# Substitutions in a minibinder against a Bacillaceae DUF2529 protein

The starting design is a 66-residue minibinder modelled against a DUF2529 domain-containing protein from Bacillaceae. Its first helix lies on a helical surface of the target, while a loop reaches neighboring strands and loops.

Target sequence: MLKIFTTQLNGVFQKILKQEEVFEDASRFLAQAIVGEGKVYVHGAKEFSGIVSEIKYGEDTHQSFEPLFEESQMKSLSSVDRVLLFAKQADDEEVIQIANTLTKNGIGFVVVSTVIENDSLSDLADIFINYELTRKLVPTEEGDRIGLPTLLTGLFIYHCLLLTINEILADFE

Starting binder sequence: MRRRRLSKRELKALAIKYLAVGGIDASDIEEYLEEVRRKGRSPFSEEELREAFEELARLEAEEEAE

The predicted pose of the binder on its target:
Amino acid sequence: MLKIFTTQLNGVFQKILKQEEVFEDASRFLAQAIVGEGKVYVHGAKEFSGIVSEIKYGEDTHQSFEPLFEESQMKSLSSVDRVLLFAKQADDEEVIQIANTLTKNGIGFVVVSTVIENDSLSDLADIFINYELTRKLVPTEEGDRIGLPTLLTGLFIYHCLLLTINEILADFE
Amino acid sequence: MRRRRLSKRELKALAIKYLAVGGIDASDIEEYLEEVRRKGRSPFSEEELREAFEELARLEAEEEAE
Repeated sequence: MLKIFTTQLNGVFQKILKQEEVFEDASRFLAQAIVGEGKVYVHGAKEFSGIVSEIKYGEDTHQSFEPLFEESQMKSLSSVDRVLLFAKQADDEEVIQIANTLTKNGIGFVVVSTVIENDSLSDLADIFINYELTRKLVPTEEGDRIGLPTLLTGLFIYHCLLLTINEILADFE
Repeated sequence: MRRRRLSKRELKALAIKYLAVGGIDASDIEEYLEEVRRKGRSPFSEEELREAFEELARLEAEEEAE
């Protein structure tokens, strides 16, 4: 069971990493906030709300990364800031409302989600990263499936972005 | 909101680094500026970005010649 899960999960990670140009573009886009002495604000809907804990308490978190919301209110942003949004599906109503607000205020943002037909997030985002988790990973004896590691996959992307951003910033010391 | 008072030299240096980190090259600058005009996605004016790009391109040409 765990070997099947690990193998399938590694396959998801490899699909994500095939988006090489998208990852480079997203990392450079977010790094501009740091260079411009702004912030990268992060929000995750549903399971992805767990990413906020990594931002607050993680050993690797850059000091310019902050939660987008404080006490249920969106922080005040300017054009130097960038936003990173995680949505379980690209039609998530909460994340679309945030994206529309950011667009109206001229704030650039990256979305991490899955692509669905007629979604608006892939059109609204400055950069869209697919987290490639389309089904539960492990078959059961009953013939159904289990194991949909949504938050884990989001954290994988978060760390990949952070590592790439740090590499980019190191080139400009 | 986070843009503090900077000298002209400091502002130009920051804009140069901003463009360099973003990976903007000579073939992309006009497309980049058009998007900035349309979306308002930059803390720098179009003039500031253009001046910074010209300096970045000059510095890159000098580095390549060495």

In that helix, binder Leu14, Lys17, Tyr18, Ala20 and Val21 cover a patch formed by target Ala31, Gln32, Val35 and Phe172. In the loop, binder Arg41, Ser42 and Pro43 meet a region that includes target Ser79, Val80, Arg82, Ile107 and Asp126. Below, residues belong to the binder unless marked as the target's.

All structures and outcomes are computed, with each change judged from a predicted interface rather than measured. Every step modifies the incumbent, the best design so far.

## Step 1: tyrosine in place of Leu6

Leu6 lies in the N-terminal loop, without a steady target contact. With tyrosine there, predicted affinity falls sharply, and the starting design stays. The variant cannot be placed reliably on the target, so contacts offer no explanation.

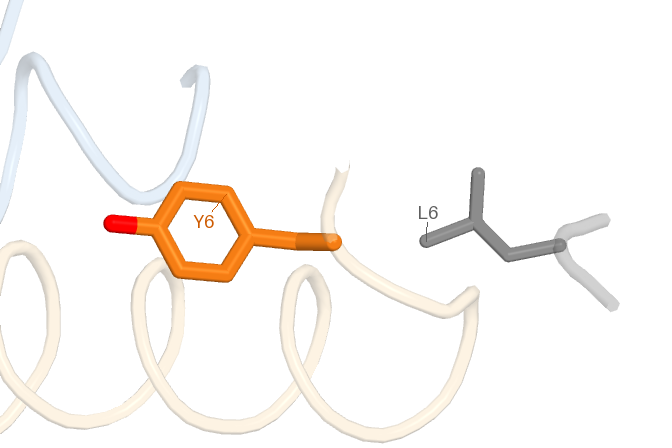
Tyrosine (orange) in place of Leu6 (gray), with no target residue (blue in other close-ups) near enough to draw. These views use one predicted model apiece and draw its polar contacts as dashes; the text goes by what most predictions agree on, which may be fewer bonds.

## Step 2: leucine in place of Arg2

Arg2, in the same loop, forms a salt bridge with target Asp81. Leucine is computed to be favorable, and this variant becomes the incumbent. Leu2 rests against target Glu37 instead, and that packing may make up for the lost ion pair.

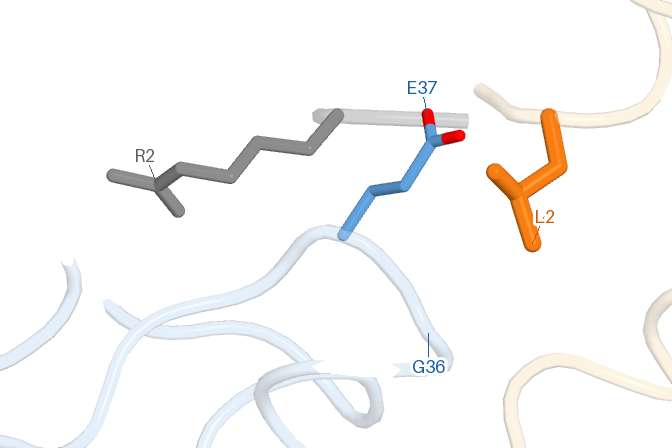
Leucine in place of Arg2, beside target Gly36 and Glu37.

## Step 3: lysine in place of Leu14 and Ile29, glutamine in place of Glu66

Leu14 touches target Val35, while Ile29 in the second helix and the terminal Glu66 have no regular partner. Together the substitutions are predicted to strengthen binding, and all are kept. Lys14 forms a salt bridge with target Glu37, and Leu2 gains contact with target Gly36. The charge pair is a plausible cause, though its effect is not isolated here.

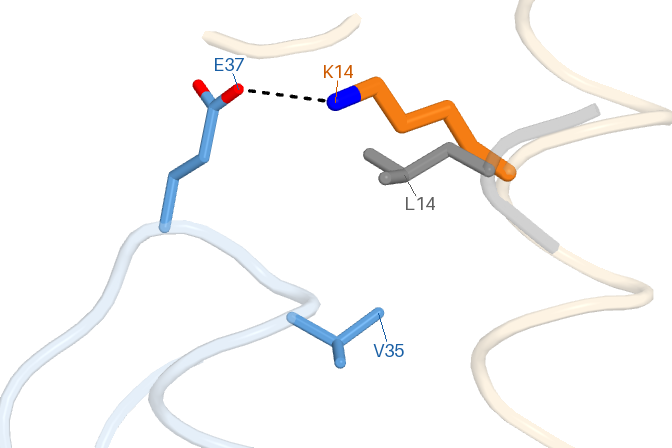
Lysine in place of Leu14, with target Val35 and Glu37.

## Step 4: leucine in place of Lys17, phenylalanine in place of Val21, glycine in place of Pro43

Lys17 and Val21 both lie against target Val35 and Phe172, Val21 also meets target Arg28, Ala31 and Gln32, and Pro43 rests on target Val80. The variant is predicted to bind far worse and is dropped. The binder sits differently, with Leu17 and Phe21 disengaged and Gly43 only grazing the target. Crowding at position 21 or a looser loop could contribute, but the effects cannot be separated.

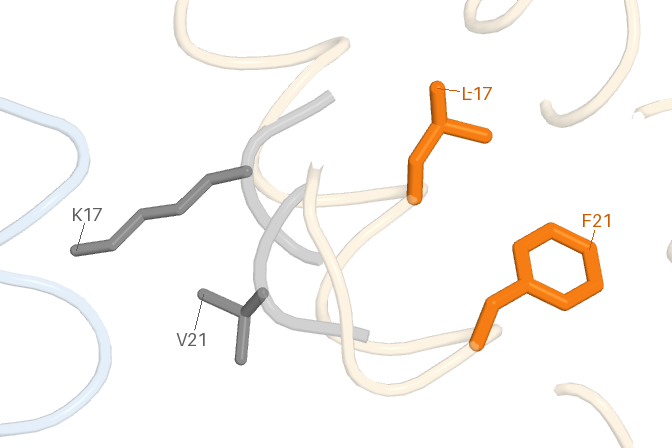
Phenylalanine in place of Val21 and leucine in place of Lys17, with no target residue near enough to draw.

## Step 5: tryptophan in place of Val21

Val21 nestles among target Ala31, Gln32, Val35 and Phe172 and shares a backbone hydrogen bond with target Arg28. Tryptophan is predicted to destabilize the complex severely, so valine stays. No dependable binding arrangement emerges, probably because the indole ring is too large for this space.

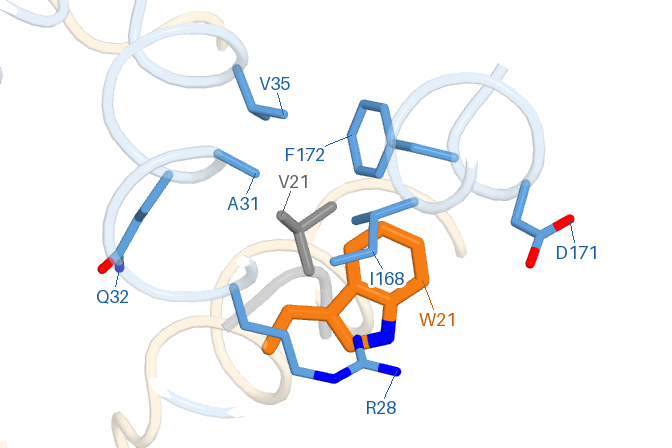
Tryptophan in place of Val21, with target residues including Ala31, Gln32, Val35 and Phe172.

## Step 6: glutamine in place of Gly22 and Arg41

Gly22, in the first helix, brushes target Arg28 and Gln32. Arg41 pairs with target Asp126 and makes hydrogen bonds involving backbone atoms with target Arg82, Gly106 and Ile107. Predicted affinity falls steeply, and neither substitution is kept. The binder's placement becomes uncertain, which could reflect loss of the arginine's network, added bulk at position 22, or both.

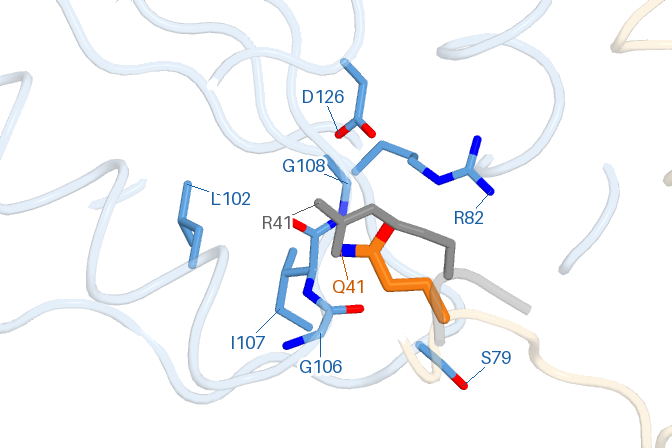
Glutamine in place of Arg41, with target residues including Arg82, Gly106, Ile107 and Asp126.

## Step 7: tyrosine in place of Ser42

Ser42 shares a backbone hydrogen bond with target Ser79. Tyrosine is computed to be unfavorable and is discarded. Tyr42 only skims that serine, Arg41 loses its hydrogen bonds to target Arg82 and Ile107, and Leu2 leaves target Gly36. The ring may push the loop out of its close fit.

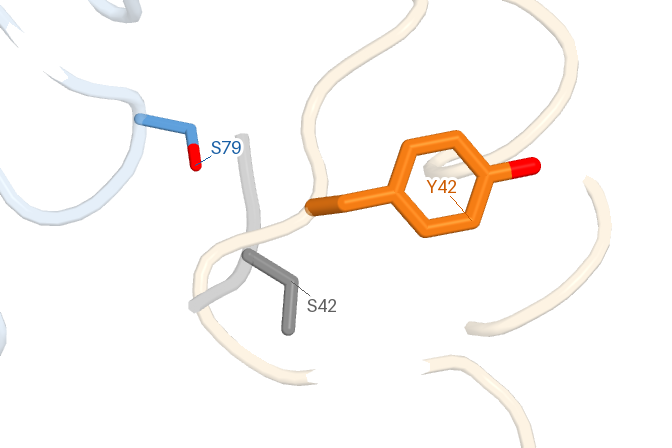
Tyrosine in place of Ser42, beside target Ser79.

## Step 8: tyrosine in place of Leu6, valine in place of Ile16

Neither Leu6 nor Ile16, in the first helix, touches the target consistently. Predicted affinity rises, and both substitutions join the incumbent. Tyr6 lies against target Glu37 and hydrogen-bonds to it, Arg5 gains a salt bridge to the same glutamate, and Val16 makes no steady contact.

Tyrosine alone is strongly disfavored in step 1, so its effect appears to depend on context. Either Val16 or the substitutions kept since then may let the loop settle around the glutamate.

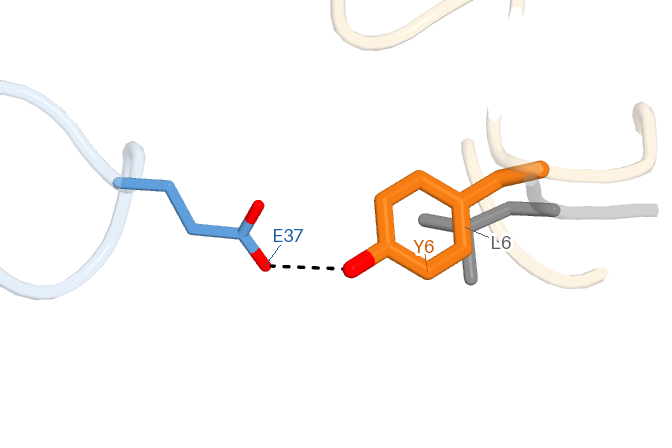
Tyrosine in place of Leu6, beside target Glu37.

## Step 9: leucine in place of Lys14, methionine in place of Lys17, threonine in place of Gly23

Lys14 pairs with target Glu37, Lys17 touches target Val35, and the loop residue Gly23 grazes target Arg28. The combination is predicted to weaken binding greatly and is rejected. The complex has no well-defined geometry. Losing the salt bridge may matter, but so may either of the other changes.

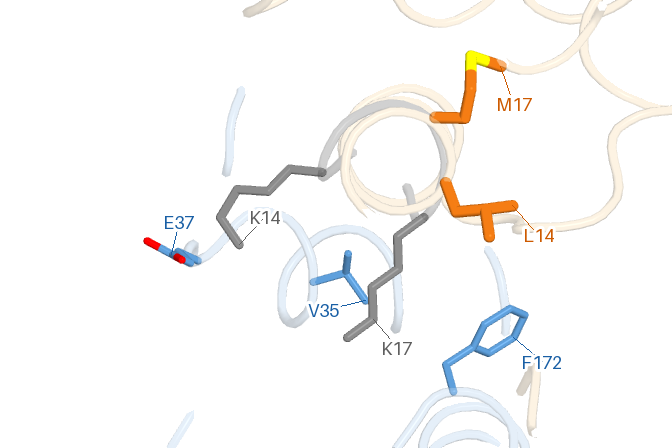
Leucine in place of Lys14 and methionine in place of Lys17, with target Val35, Glu37 and Phe172.

## Step 10: serine in place of Asp25

Asp25 sits in the loop after the first helix, with no lasting target contact. The serine variant is predicted to bind worse, so aspartate remains. Ser25 also lacks a partner, but Tyr18 gains packing with target Val35 and Gly36 while Arg41 loses backbone hydrogen bonds to target Arg82 and Gly106. This suggests an indirect shift in how the binder sits.

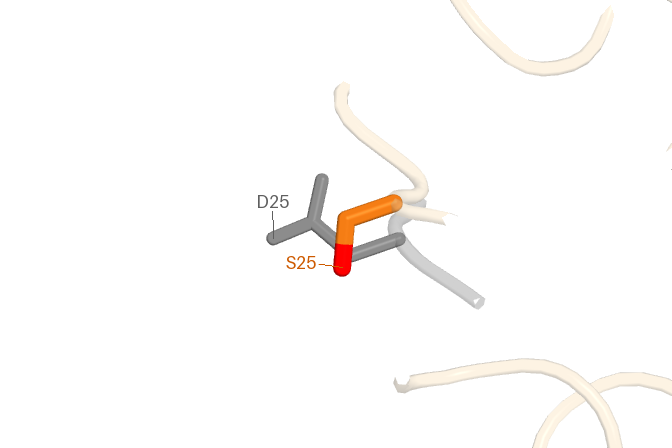
Serine in place of Asp25, with no target residue near enough to draw.

## Step 11: glutamate in place of Val21

Val21 still occupies the patch around target Ala31, Val35 and Phe172. Glutamate is computed to be highly unfavorable and is not retained. No reliable placement is found, likely because burying a carboxylate among mostly nonpolar groups is costly.

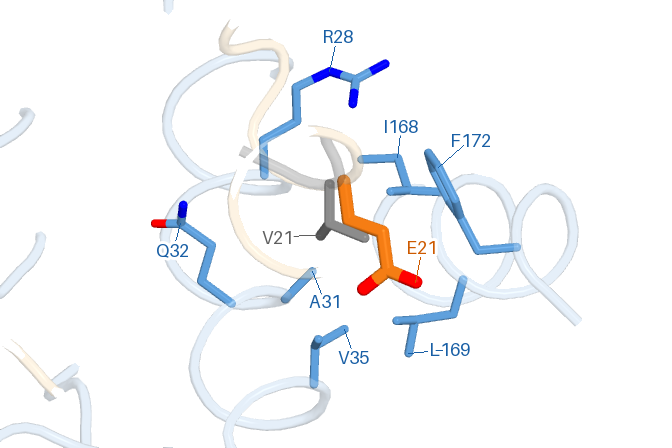
Glutamate in place of Val21, with target residues including Ala31, Val35, Ile168 and Phe172.

## Step 12: arginine in place of Leu2

Leu2 leans on target Glu37. Restoring arginine leaves predicted affinity about the same, and the incumbent keeps leucine. Arg2 scarcely reaches the glutamate, and Arg5 loses its salt bridge to it, suggesting that neither contact is essential in this background.

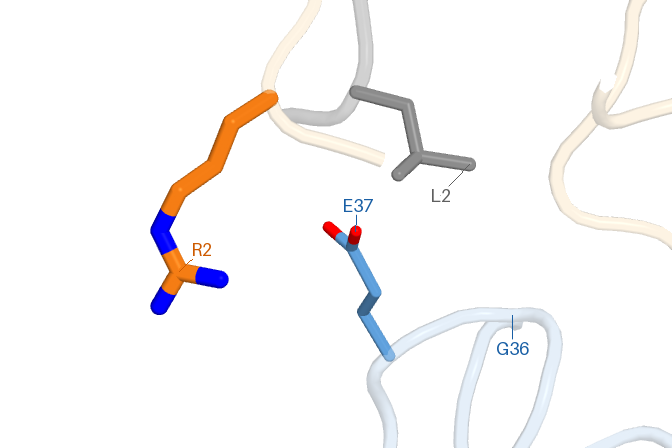
Arginine in place of Leu2, beside target Gly36 and Glu37.

## Step 13: tyrosine in place of Lys14

Lys14 holds a salt bridge with target Glu37. Tyrosine is predicted to destabilize the complex, and lysine stays. Tyr14 hydrogen-bonds to the same glutamate, but a neutral hydroxyl seems a poorer partner here than a positive charge, consistent with step 3.

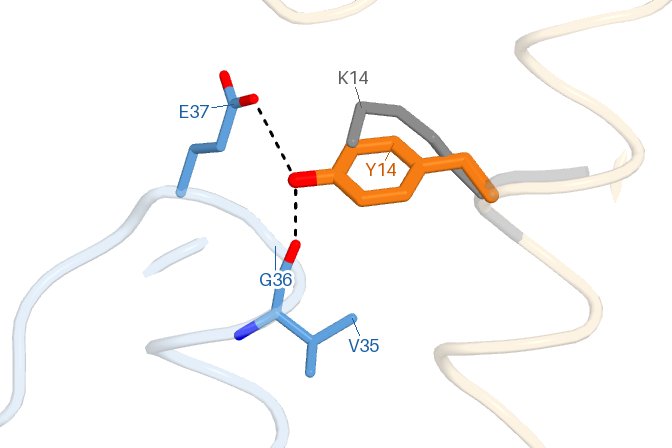
Tyrosine in place of Lys14, with target Val35, Gly36 and Glu37.

## Step 14: glutamate in place of Ala20

Ala20 touches target Phe172 and shares a backbone hydrogen bond with target Arg28. Predicted affinity falls markedly with glutamate, which is set aside. Glu20 keeps both contacts, but Arg5 loses its salt bridge to target Glu37 and Arg41 disengages from target Gly106. A larger, charged group beside the aromatic ring may disturb the wider fit.

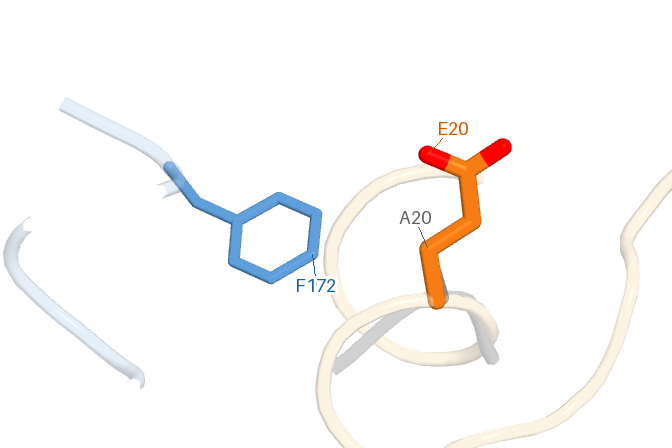
Glutamate in place of Ala20, beside target Phe172.

## Step 15: glutamate in place of Lys29

Lys29 has no steady partner on the target. Reversing its charge is predicted to weaken binding, and the incumbent stands. Glu29 has no partner either, yet Tyr18 gains target Val35 and Gly36 while Arg41 loses its backbone hydrogen bonds to target Arg82 and Gly106. The pattern resembles step 10, although the contacts do not reveal how it arises.

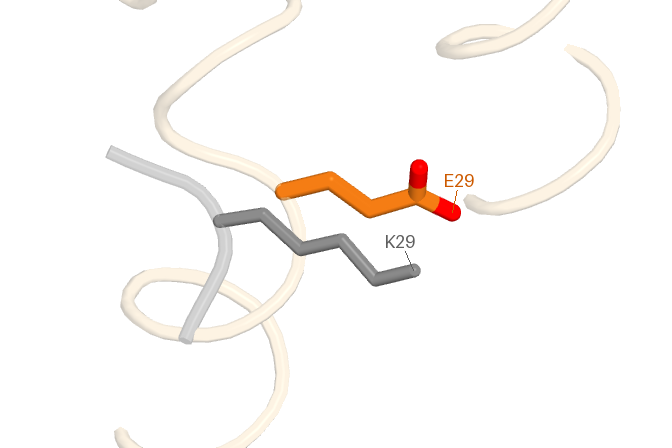
Glutamate in place of Lys29, with no target residue near enough to draw.

## Step 16: phenylalanine in place of Tyr18

Tyr18 lies against target Gln32, shares a backbone hydrogen bond with it, and also hydrogen-bonds to target Arg82. Phenylalanine is predicted to stabilize the complex and is carried forward. Phe18 keeps both glutamine contacts but loses the bond to the arginine, and Leu2 leaves target Glu37. The hydroxyl may cost more to remove from water than its hydrogen bond repays.

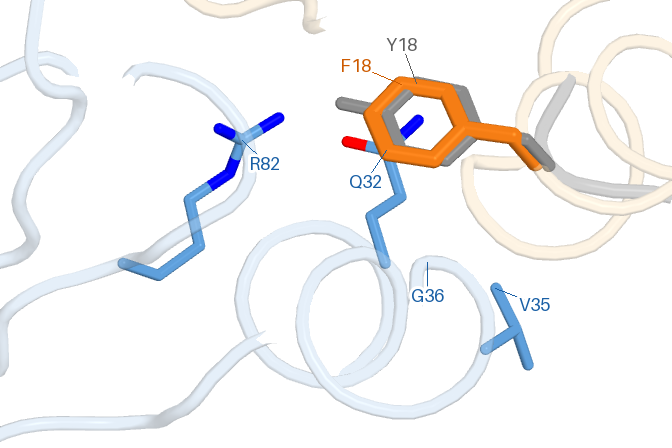
Phenylalanine in place of Tyr18, with target Gln32, Val35, Gly36 and Arg82.

## Step 17: leucine in place of Arg41

Besides its hydrogen bonds, Arg41 lies along target Phe29 and Gly106 through Gly108 and pairs with target Asp126. The leucine variant is predicted to bind worse, so arginine stays. Leu41 keeps the backbone hydrogen bonds to target Arg82 and Gly106 but loses the packing, the salt bridge and the bond to target Ile107. Lys39 now pairs with target Asp126 and Leu2 returns to target Glu37, apparently without making up the loss.

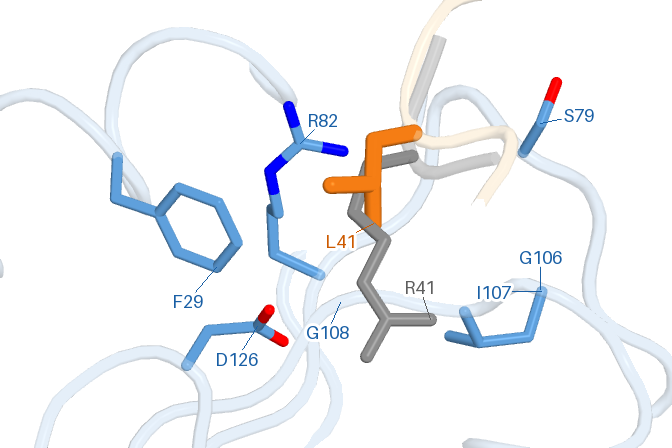
Leucine in place of Arg41, with target residues including Phe29, Arg82, Ile107 and Asp126.

## The final design and what the target wants

The best design is the incumbent from step 16, predicted to bind far better than the start. It carries Leu2, Tyr6, Lys14, Val16, Phe18, Lys29 and Gln66.

Final binder sequence: MLRRRYSKRELKAKAVKFLAVGGIDASDKEEYLEEVRRKGRSPFSEEELREAFEELARLEAEEEAQ

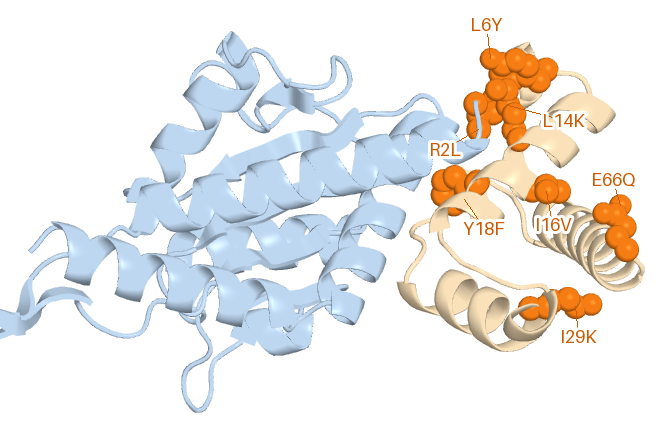
The final complex, with the target pale blue, the binder pale orange and side chains that differ from the start as orange spheres.

The predictions favor a helix with compact nonpolar side chains facing the patch around target Val35 and Phe172, namely Ala20 and Val21. Lys17 packs alongside them, and Phe18 is preferred to tyrosine against target Gln32. Target Glu37 is best met by positive charge and hydrogen-bond donors, most clearly Lys14, joined by Arg5 and, in a suitable background, Tyr6. In the loop, the favored arrangement has Arg41 reaching target Asp126 and the nearby backbone, followed by a small Ser42 and by Pro43 on target Val80.

The predictions disfavor bulky rings at binder positions 21 and 42, glutamate at 20 or 21, and neutral replacements for Lys14 or Arg41. They also favor keeping Asp25 and avoiding glutamate at 29, even though neither position contacts the target steadily.